# Side-chain preferences of an antibody against an XRE family regulator

The site on this XRE family transcriptional regulator from Eubacteriaceae poses a problem of mixed chemistry. Helical methionine and isoleucine side chains lie among lysines, carboxylates and small polar groups, so a binder must cover a nonpolar surface while accommodating charges of both signs. The binder here is an antibody Fv, numbered sequentially along each chain. All structures are modeled, and every effect on binding is a prediction drawn from them rather than a measurement.

Target: MRKTLIKRMIDEDITNSDLAKTIGVTERTVKNKISGELDFKLSEVLKIRNKHFPKEKIEALFEDFPDKQSDKFNTAHTCS

Starting design: VH: QVQLQESGPGLVKPSETLSLTCAVSGYKNMDDSVWGWIRQPPGKGLEWIGSILFSLLTIYNPSLKSRVTISVDTSKNQFSLKLSSVTAADTAVYYCAGIEMKNKFIANWGQGTLVTVSS VL: QSVLTQPPSVSAAPGQKVTISCSGSSSNIGSYSVSWYQQLPGTAPKLLIYDNNKRPSGIPDRFSGSKSGTSATLGITGLQTGDEADYYCGTTDDSDNVVFGGGTKLEIK

In silico complex, binder last:
């Protein structure tokens, strides 16, 4: 779950509907991306930050986006 | 024009779970909203119990968080409160609330329901 | 256990004016918008003032709000017997908690 994104959306009065329009997907798809069931694409992250949160750093707003530790850990575990 | 109505048992035995539901009408998108629960012991002040943001993120009053669960059922236009292990200190009028996103004030109050914790 | 401090009661005569104070800290009132709620006897609270000094539709302009530093004030002029109620201030804090004052009972004598 993207807790930091939710809190920043609330603070700036940005809804799931607003993000859906920004990245060209359904509101249900936005909810699934925020909940962590689906990933955001890099292009989507850039559009959201640049349009709605231009003063925020991507890594702060999307704390889990640049962090692929579970993928790296799983890959290293599998390869080992 | 948003209207909120609490429902649930008015009497709960000590150590059991208090369970309430809030029916929401006159809203535009329940998942793009902030909902909350507030209580008021008889003759006392208001205490915020917790909030749920976008049907996903819950924030609870630290004094209650170990006993509180708030959830949303979007298909029924309802959100709920569960408060476990109740005592007489949990006797109060319980209000459901619509919370404005940006400035986080209580825009809409339910009418309130008295829940008494007694043997 | 109110985080914000309000006087327990105030009183005034019909037609007079009154102010109700709400004292907090830099982690709540000093940083975040203040709201005020009116609770008439036997009823649910209702929003009276939001965003420090704004009135929702239907609230007459004899109700006013202000904020300075870590304190907020509700002002009521032209007091009417129907204004006899409990008044609560509210805000949020740095941890996203919603916090209230202990409430002020307004008596019209």
């Amino acid at each position: 779950m993207r807790k930091t994104l939710i809190k920043r959306m609330i603070d700036e009065d940005i809804t799931n509907s607003d993000l859906a329009k920004t990245i060209g997907v359904t509101e249900r798809t936005v909810k699934n991306k925020i909940s962590g069931e689906l990933d955001f694409k890099l292009s989507e992250v850039l559009k959201i930050r640049n349009k709605h949160f231009p003063k925020e750093k991507i890594e702060a707003l999307f704390e889990d986006f640049p962090d692929k530790q579970s993928d790296k850990f799983n890959t290293a575990h599998t390869c080992s | 024009q948003v209207q909120l109505q609490e429902s649930g048992p008015g009497l709960v035995k000590p150590s059991e779970t208090l369970s309430l539901t809030c029916a929401v009408s006159g809203y535009k998108n329940m998942d793009d909203s902030v909902w909350g629960w507030i209580r008021q012991p008889p003759g006392k002040g208001l205490e915020w119990i917790g909030s749920i943001l976008f049907s996903l993120l819950t924030i609870y009053n630290p004094s209650l968080k170990s006993r509180v669960t708030i959830s949303v059922d979007t298909s029924k236009n309802q959100f709920s409160l569960k408060l476990s292990s109740v005592t007489a200190a949990d006797t109060a009028v319980y209000y459901c609330a619509g919370i404005e996103m940006k400035n986080k004030f209580i825009a809409n109050w339910g009418q309130g329901t008295l829940v008494t914790v007694s043997s | 256990q109110s985080v914000l401090t309000q006087p327990p009661s105030v009183s005034a005569a019909p037609g007079q004016k009154v102010t109700i104070s709400c004292s907090g800290s830099s982690s709540n009132i000093g940083s975040y918008s203040v709201s005020w709620y009116q609770q008439l006897p036997g009823t649910a609270p209702k929003l009276l003032i939001y965003d420090n000094n704004k009135r929702p539709s239907g609230i007459p302009d004899r109700f006013s709000g202000s904020k300075s530093g870590t304190s907020a004030t509700l002002g009521i002029t032209g007091l009417q017997t129907g204004d006899e109620a409990d008044y609560y201030c509210g805000t949020t804090d740095d941890s996203d908690n919603v916090v209230f004052g202990g409430g002020t009972k307004l008596e019209i004598k």

Binder residues are labeled heavy or light, and all others belong to the target. Each mutant is made from the working design, the best so far, and compared with it.

## Heavy position 57 and the target's N-terminus

Heavy Leu57→Tyr is predicted to render the binder less potent. The leucine rests against target Met1, Lys3, Ile6 and Lys7, whereas tyrosine keeps only Lys3 and Ile6, and neighboring heavy Leu56 loses Ile6. A flat ring probably fits this surface less well.

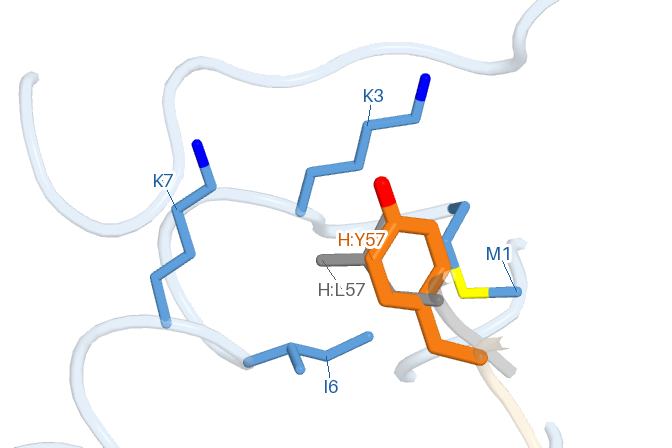
Heavy Leu57→Tyr beside target Met1, Lys3, Ile6 and Lys7, with the old side chain gray, the new one orange and target residues blue. In every panel, a dashed line is a polar contact in that particular model; only those that persist from model to model count as bonds in the text.

Carrying heavy Leu57→Ile, the binder is expected to interact far more weakly. No reliable pose emerges, so its contacts cannot be read. Isoleucine is leucine's isomer, which suggests that shape matters here beyond hydrophobicity. Heavy Leu57 stays.

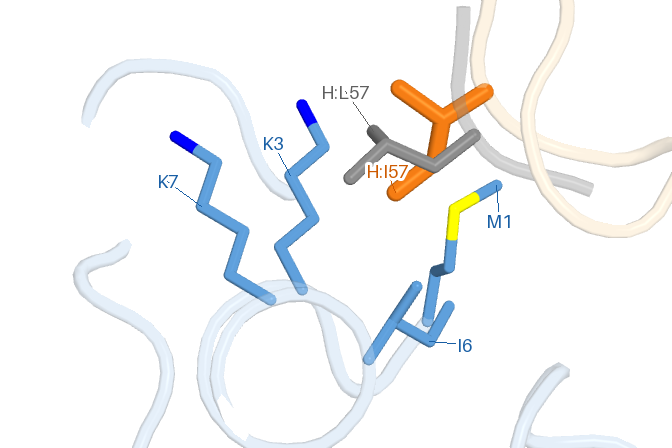
Heavy Leu57→Ile with target Met1, Lys3, Ile6 and Lys7.

## The polar rim and CDR-H3

With heavy Asp32→Asn, Lys102→Arg and Phe105→His applied together, predicted binding is enhanced, and this mutant becomes the working design. In CDR-H1, heavy Asp32 holds a negative charge near target Glu27. The neutral asparagine hydrogen-bonds to that glutamate instead, while still engaging Thr15, Asn16 and Ser17. In CDR-H3, heavy residue 102 only grazes the target before and after, and 105 makes no lasting contact. Relief of repulsion is a plausible cause, but no edit is tested alone.

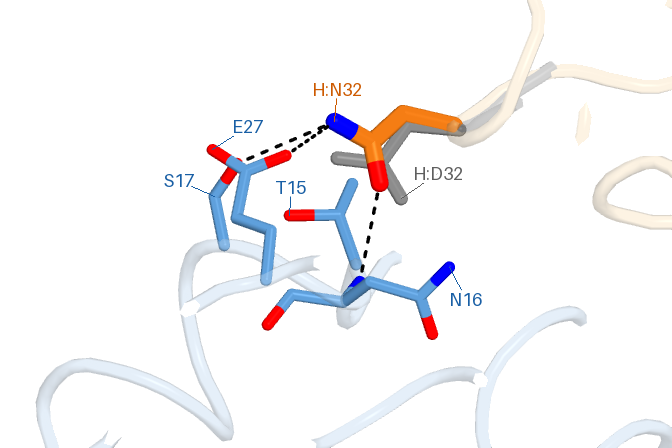
Heavy Asp32→Asn with target Thr15, Asn16, Ser17 and Glu27.

## CDR-H2 and the nonpolar patch

Relative to the working design, heavy Phe54→Val greatly weakens the predicted association. The phenylalanine covers target Ile6, Met9 and Ile10, while the mutant yields no dependable pose. Valine may be too short to reach this patch.

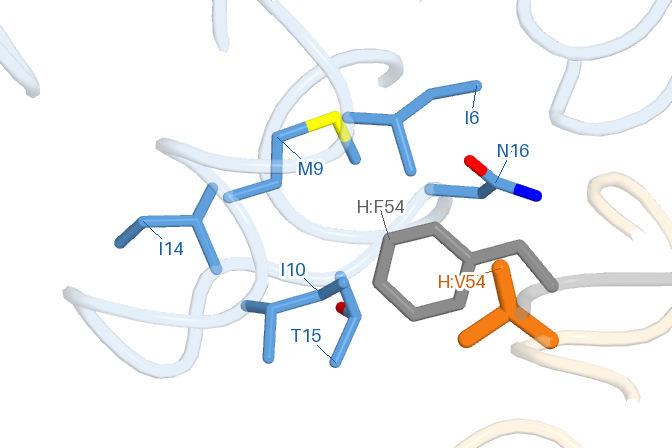
Heavy Phe54→Val with target Ile6, Met9, Ile10 and their neighbors.

Heavy Leu56→Ile amounts to a large downgrade in modeled binding. Isoleucine retains leucine's contacts with target Met1, Ile6, Lys31 and Ile34 and adds Ser35, so the contacts do not explain the loss. Branching next to the backbone may strain the loop.

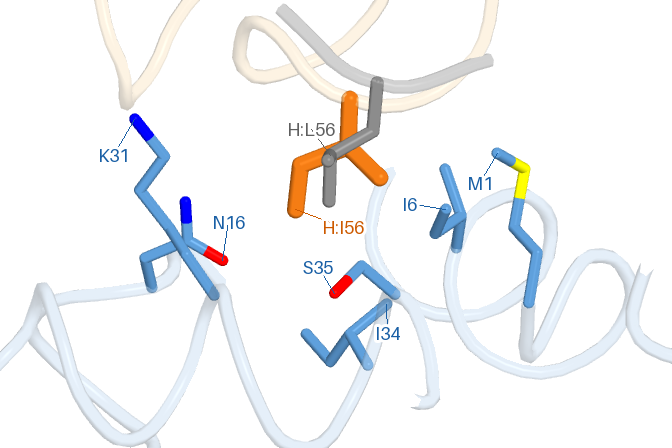
Heavy Leu56→Ile with target Met1, Ile6, Asn16, Lys31, Ile34 and Ser35.

For the binder carrying heavy Phe54→Leu, the computed association is strongly favored, and the edit is adopted. Leucine gives up target Ile6, keeps Met9 and Ile10, and gains a backbone hydrogen bond to Asn16, while heavy Leu57 loses Met1. Leucine plausibly supplies the reach that valine lacks without the bulk of a ring.

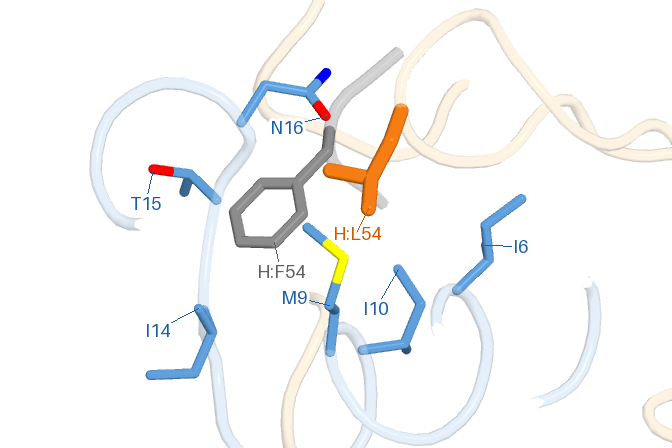
Heavy Phe54→Leu with target Ile6, Met9, Ile10, Asn16 and nearby residues.

Heavy Leu53→Phe renders the binder much less potent in the prediction. Leucine touches target Ile6 and Ile10, but the ring keeps only Ile10 and the pose shifts. Heavy Leu54 loses Ile10, heavy Arg102 loses a hydrogen bond to the Glu12 backbone, and heavy Lys104 loses its salt bridge with Asp11. The larger side chain appears to displace the binder.

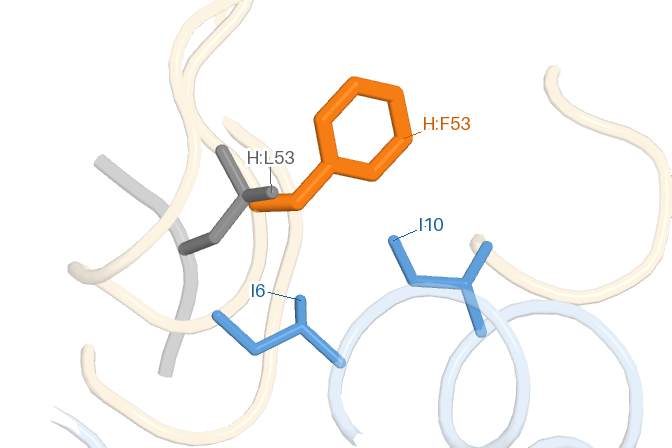
Heavy Leu53→Phe with target Ile6 and Ile10.

## The periphery in CDR-L3 and CDR-H2

Carrying light Asp93→Ser, the binder forms a predicted interaction that roughly matches that of the working design. Neither residue contacts the target consistently, which may be why removing the charge matters little. The edit is not retained.

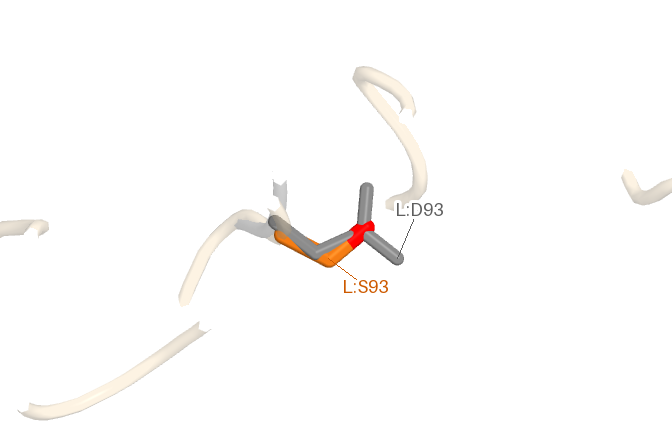
Light Asp93→Ser, with the old binder laid onto the new pose and no target residue close enough to draw.

With heavy Ser55→Gly applied, modeled binding is enhanced, and the edit joins the working design. Both residues merely brush target Lys31. Elsewhere, heavy Arg102 settles against Glu12, and heavy Asn32 recovers its hydrogen bond to Glu27, which had lapsed in the intervening models. Glycine permits backbone angles that other residues resist, and may let CDR-H2 seat more comfortably.

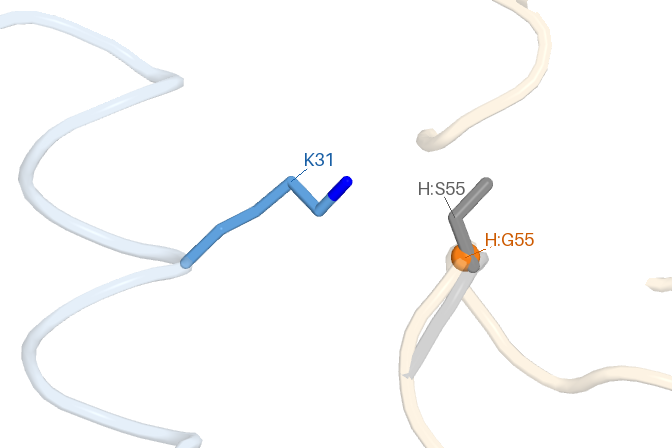
Heavy Ser55→Gly beside target Lys31.

## CDR-H1 and CDR-H2 around target Asn16

Relative to the working design, heavy Asp31→Tyr sharply weakens the computed association. Tyrosine preserves the backbone hydrogen bond to target Asn16 and still lies against Lys31, but cannot form aspartate's salt bridge with that lysine. Heavy Asn32 also loses Glu27. Packing seems a poor substitute for charge pairing here.

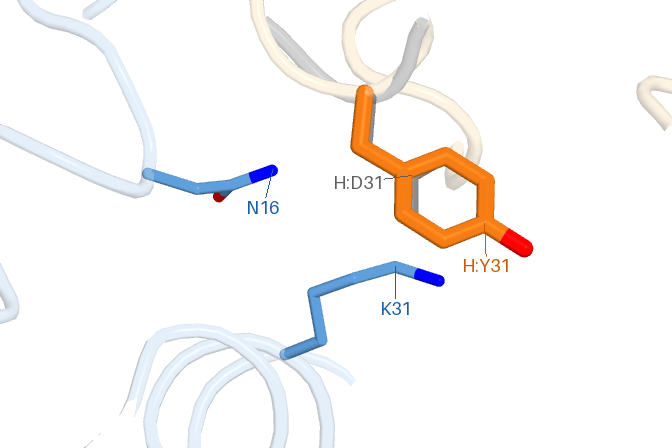
Heavy Asp31→Tyr with target Asn16 and Lys31.

The reversion heavy Leu54→Phe is a large downgrade to predicted binding. The ring keeps target Met9 and Ile10 and adds Thr15, while heavy Asn32 loses its bond to Glu27. The backbone hydrogen bond to Asn16 persists, so leucine's advantage more likely lies in its fit than in that bond.

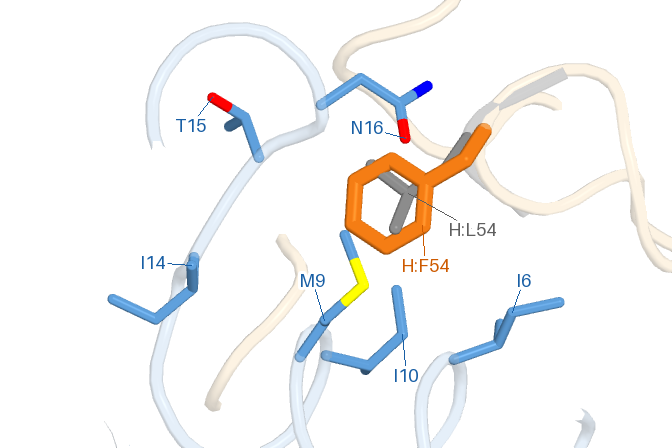
Heavy Leu54→Phe with target Met9, Ile10, Thr15, Asn16 and nearby residues.

For the binder carrying heavy Asp31→Ile, the modeled association is disfavored. Isoleucine keeps the backbone bond and spreads over target Asn16, Glu27 and Lys31, but the salt bridge disappears and heavy Arg102 lets go of Glu12. Both uncharged replacements thus point to the value of the carboxylate, and heavy Asp31 stays.

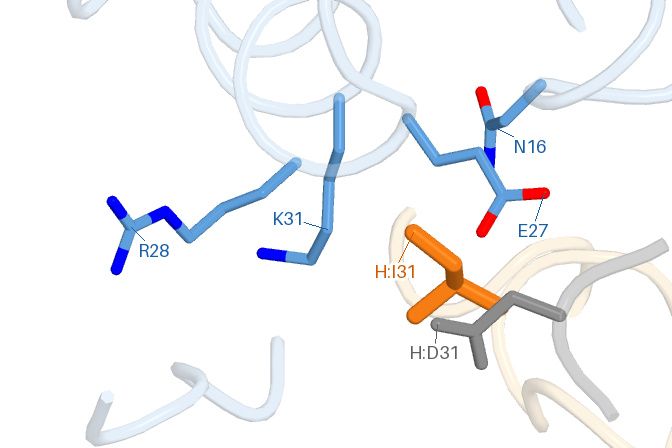
Heavy Asp31→Ile with target Asn16, Glu27, Arg28 and Lys31.

Together, heavy Asn29→Arg, Leu54→Gln and Leu56→Tyr are predicted to render the binder far less potent. No trustworthy pose is found. The edits replace a hydrogen-bond partner of target Glu27, put a polar amide where leucine met Met9 and Ile10, and introduce a ring where leucine met Met1, Ile6, Lys31 and Ile34. Their individual effects cannot be separated.

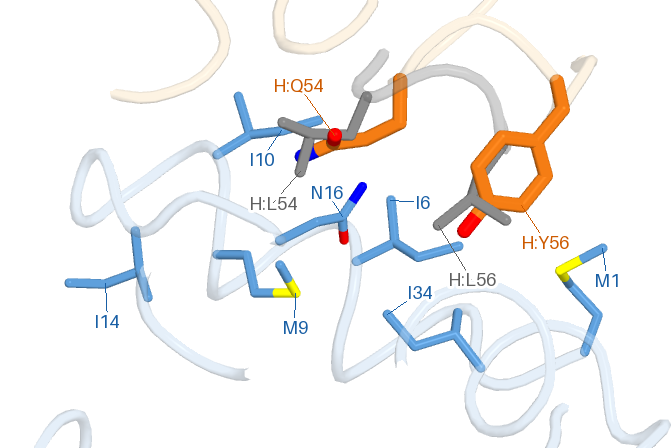
Heavy Leu54→Gln and Leu56→Tyr with target Met1, Ile6, Met9, Ile10, Ile34 and nearby residues.

## The acidic stretch and target Lys31

Carrying heavy Lys104→Glu, the binder is expected to interact much more weakly. The lysine's salt bridge with target Asp11 gives way to simple packing against Ile10. Heavy Arg102 trades its hydrogen bond to the Glu12 backbone for a backbone bond with Ile10, and heavy Asn32 loses Glu27. An added carboxylate probably suits the acidic run of Asp11, Glu12 and Asp13 poorly.

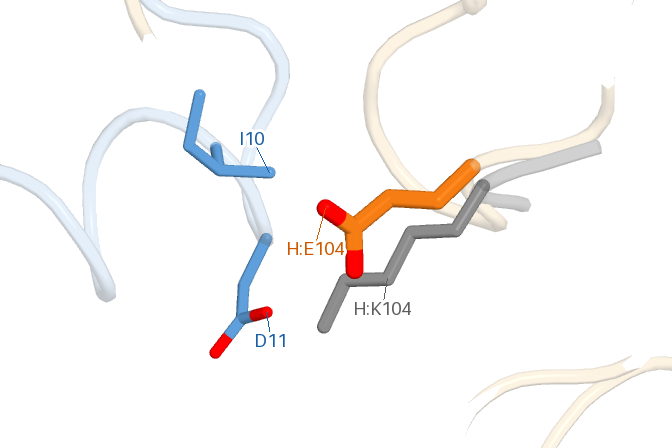
Heavy Lys104→Glu with target Ile10 and Asp11.

With heavy Gly55→Gln applied, predicted binding is greatly reduced. Glutamine forms a hydrogen bond to target Lys31, which glycine only skims. However, heavy Leu56 loses Met1, heavy Arg102 loses Glu12, and heavy Asp31 comes close to the like-charged Glu27. Glycine, serine and glutamine rank in that order, suggesting that compactness or backbone freedom outweighs a new polar bond.

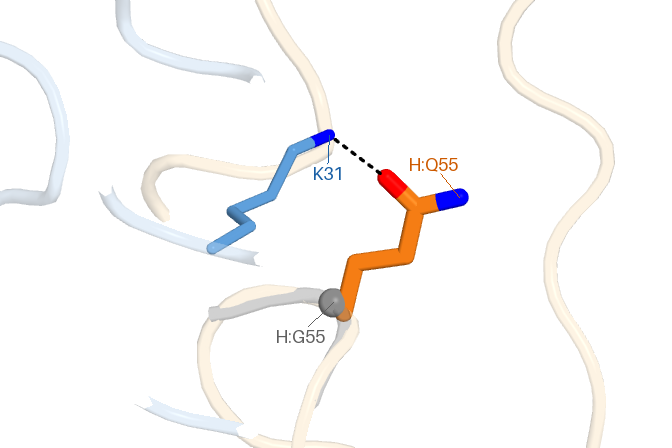
Heavy Gly55→Gln beside target Lys31.

Relative to the working design, the combination of heavy Trp35→Ala, Met101→Arg and Arg102→Lys greatly weakens the modeled association. Heavy Arg101 keeps methionine's contact with target Ile10, adds Thr15 and forms a salt bridge with Asp13, but heavy Lys102 loses arginine's hold on Glu12. The pose shifts, and heavy Asn29 loses its bond to Glu27. Heavy residue 35, in CDR-H1, has no stable target contact in either form, although tryptophan may support the loops. No single edit can be blamed.

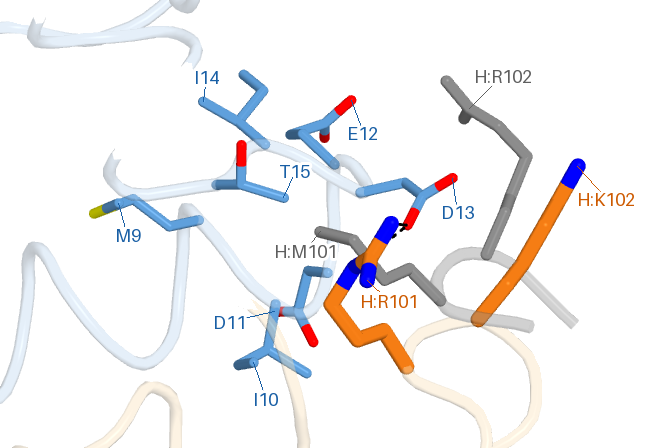
Heavy Met101→Arg and Arg102→Lys with the target stretch from Met9 to Thr15.

## The assembled interface

The best design overall carries heavy Asp32→Asn, Phe54→Leu, Ser55→Gly, Lys102→Arg and Phe105→His. Its interface is modeled with confidence, and it is predicted to bind far better than the starting design.

Final design: VH: QVQLQESGPGLVKPSETLSLTCAVSGYKNMDNSVWGWIRQPPGKGLEWIGSILLGLLTIYNPSLKSRVTISVDTSKNQFSLKLSSVTAADTAVYYCAGIEMRNKHIANWGQGTLVTVSS VL: QSVLTQPPSVSAAPGQKVTISCSGSSSNIGSYSVSWYQQLPGTAPKLLIYDNNKRPSGIPDRFSGSKSGTSATLGITGLQTGDEADYYCGTTDDSDNVVFGGGTKLEIK

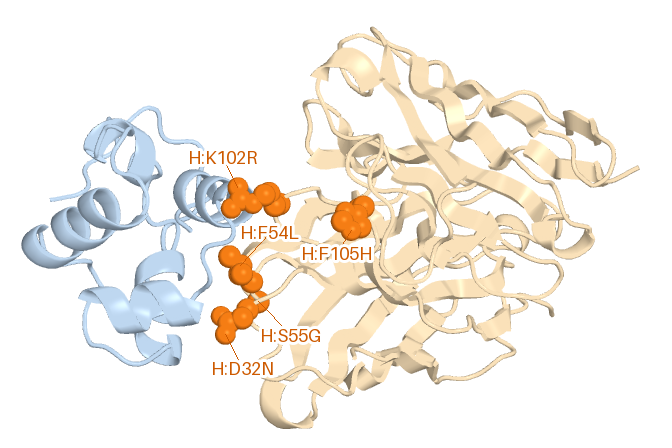
The final complex, with the target pale blue, the binder pale orange and side chains that differ from the start shown as orange spheres.

The predictions favor leucines at heavy 53, 54, 56 and 57 over the patch formed by target Met1, Ile6, Met9, Ile10 and Ile34, with glycine at heavy 55. Around this core, they favor a carboxylate at heavy 31 facing Lys31 and a positive charge at heavy 104 facing Asp11. Support is less direct for the amides at heavy 29 and 32 beside Glu27, heavy Met101 on Ile10, heavy Arg102 at Glu12, and the untested salt bridge from light Asp96 to Lys7.

The models argue against aromatic or β-branched replacements for the CDR-H2 leucines, a long side chain at heavy 55, and breaking the salt bridges at heavy 31 and 104. Added contacts often accompany weaker predicted binding, so an edit is best judged by how well the whole interface accommodates it.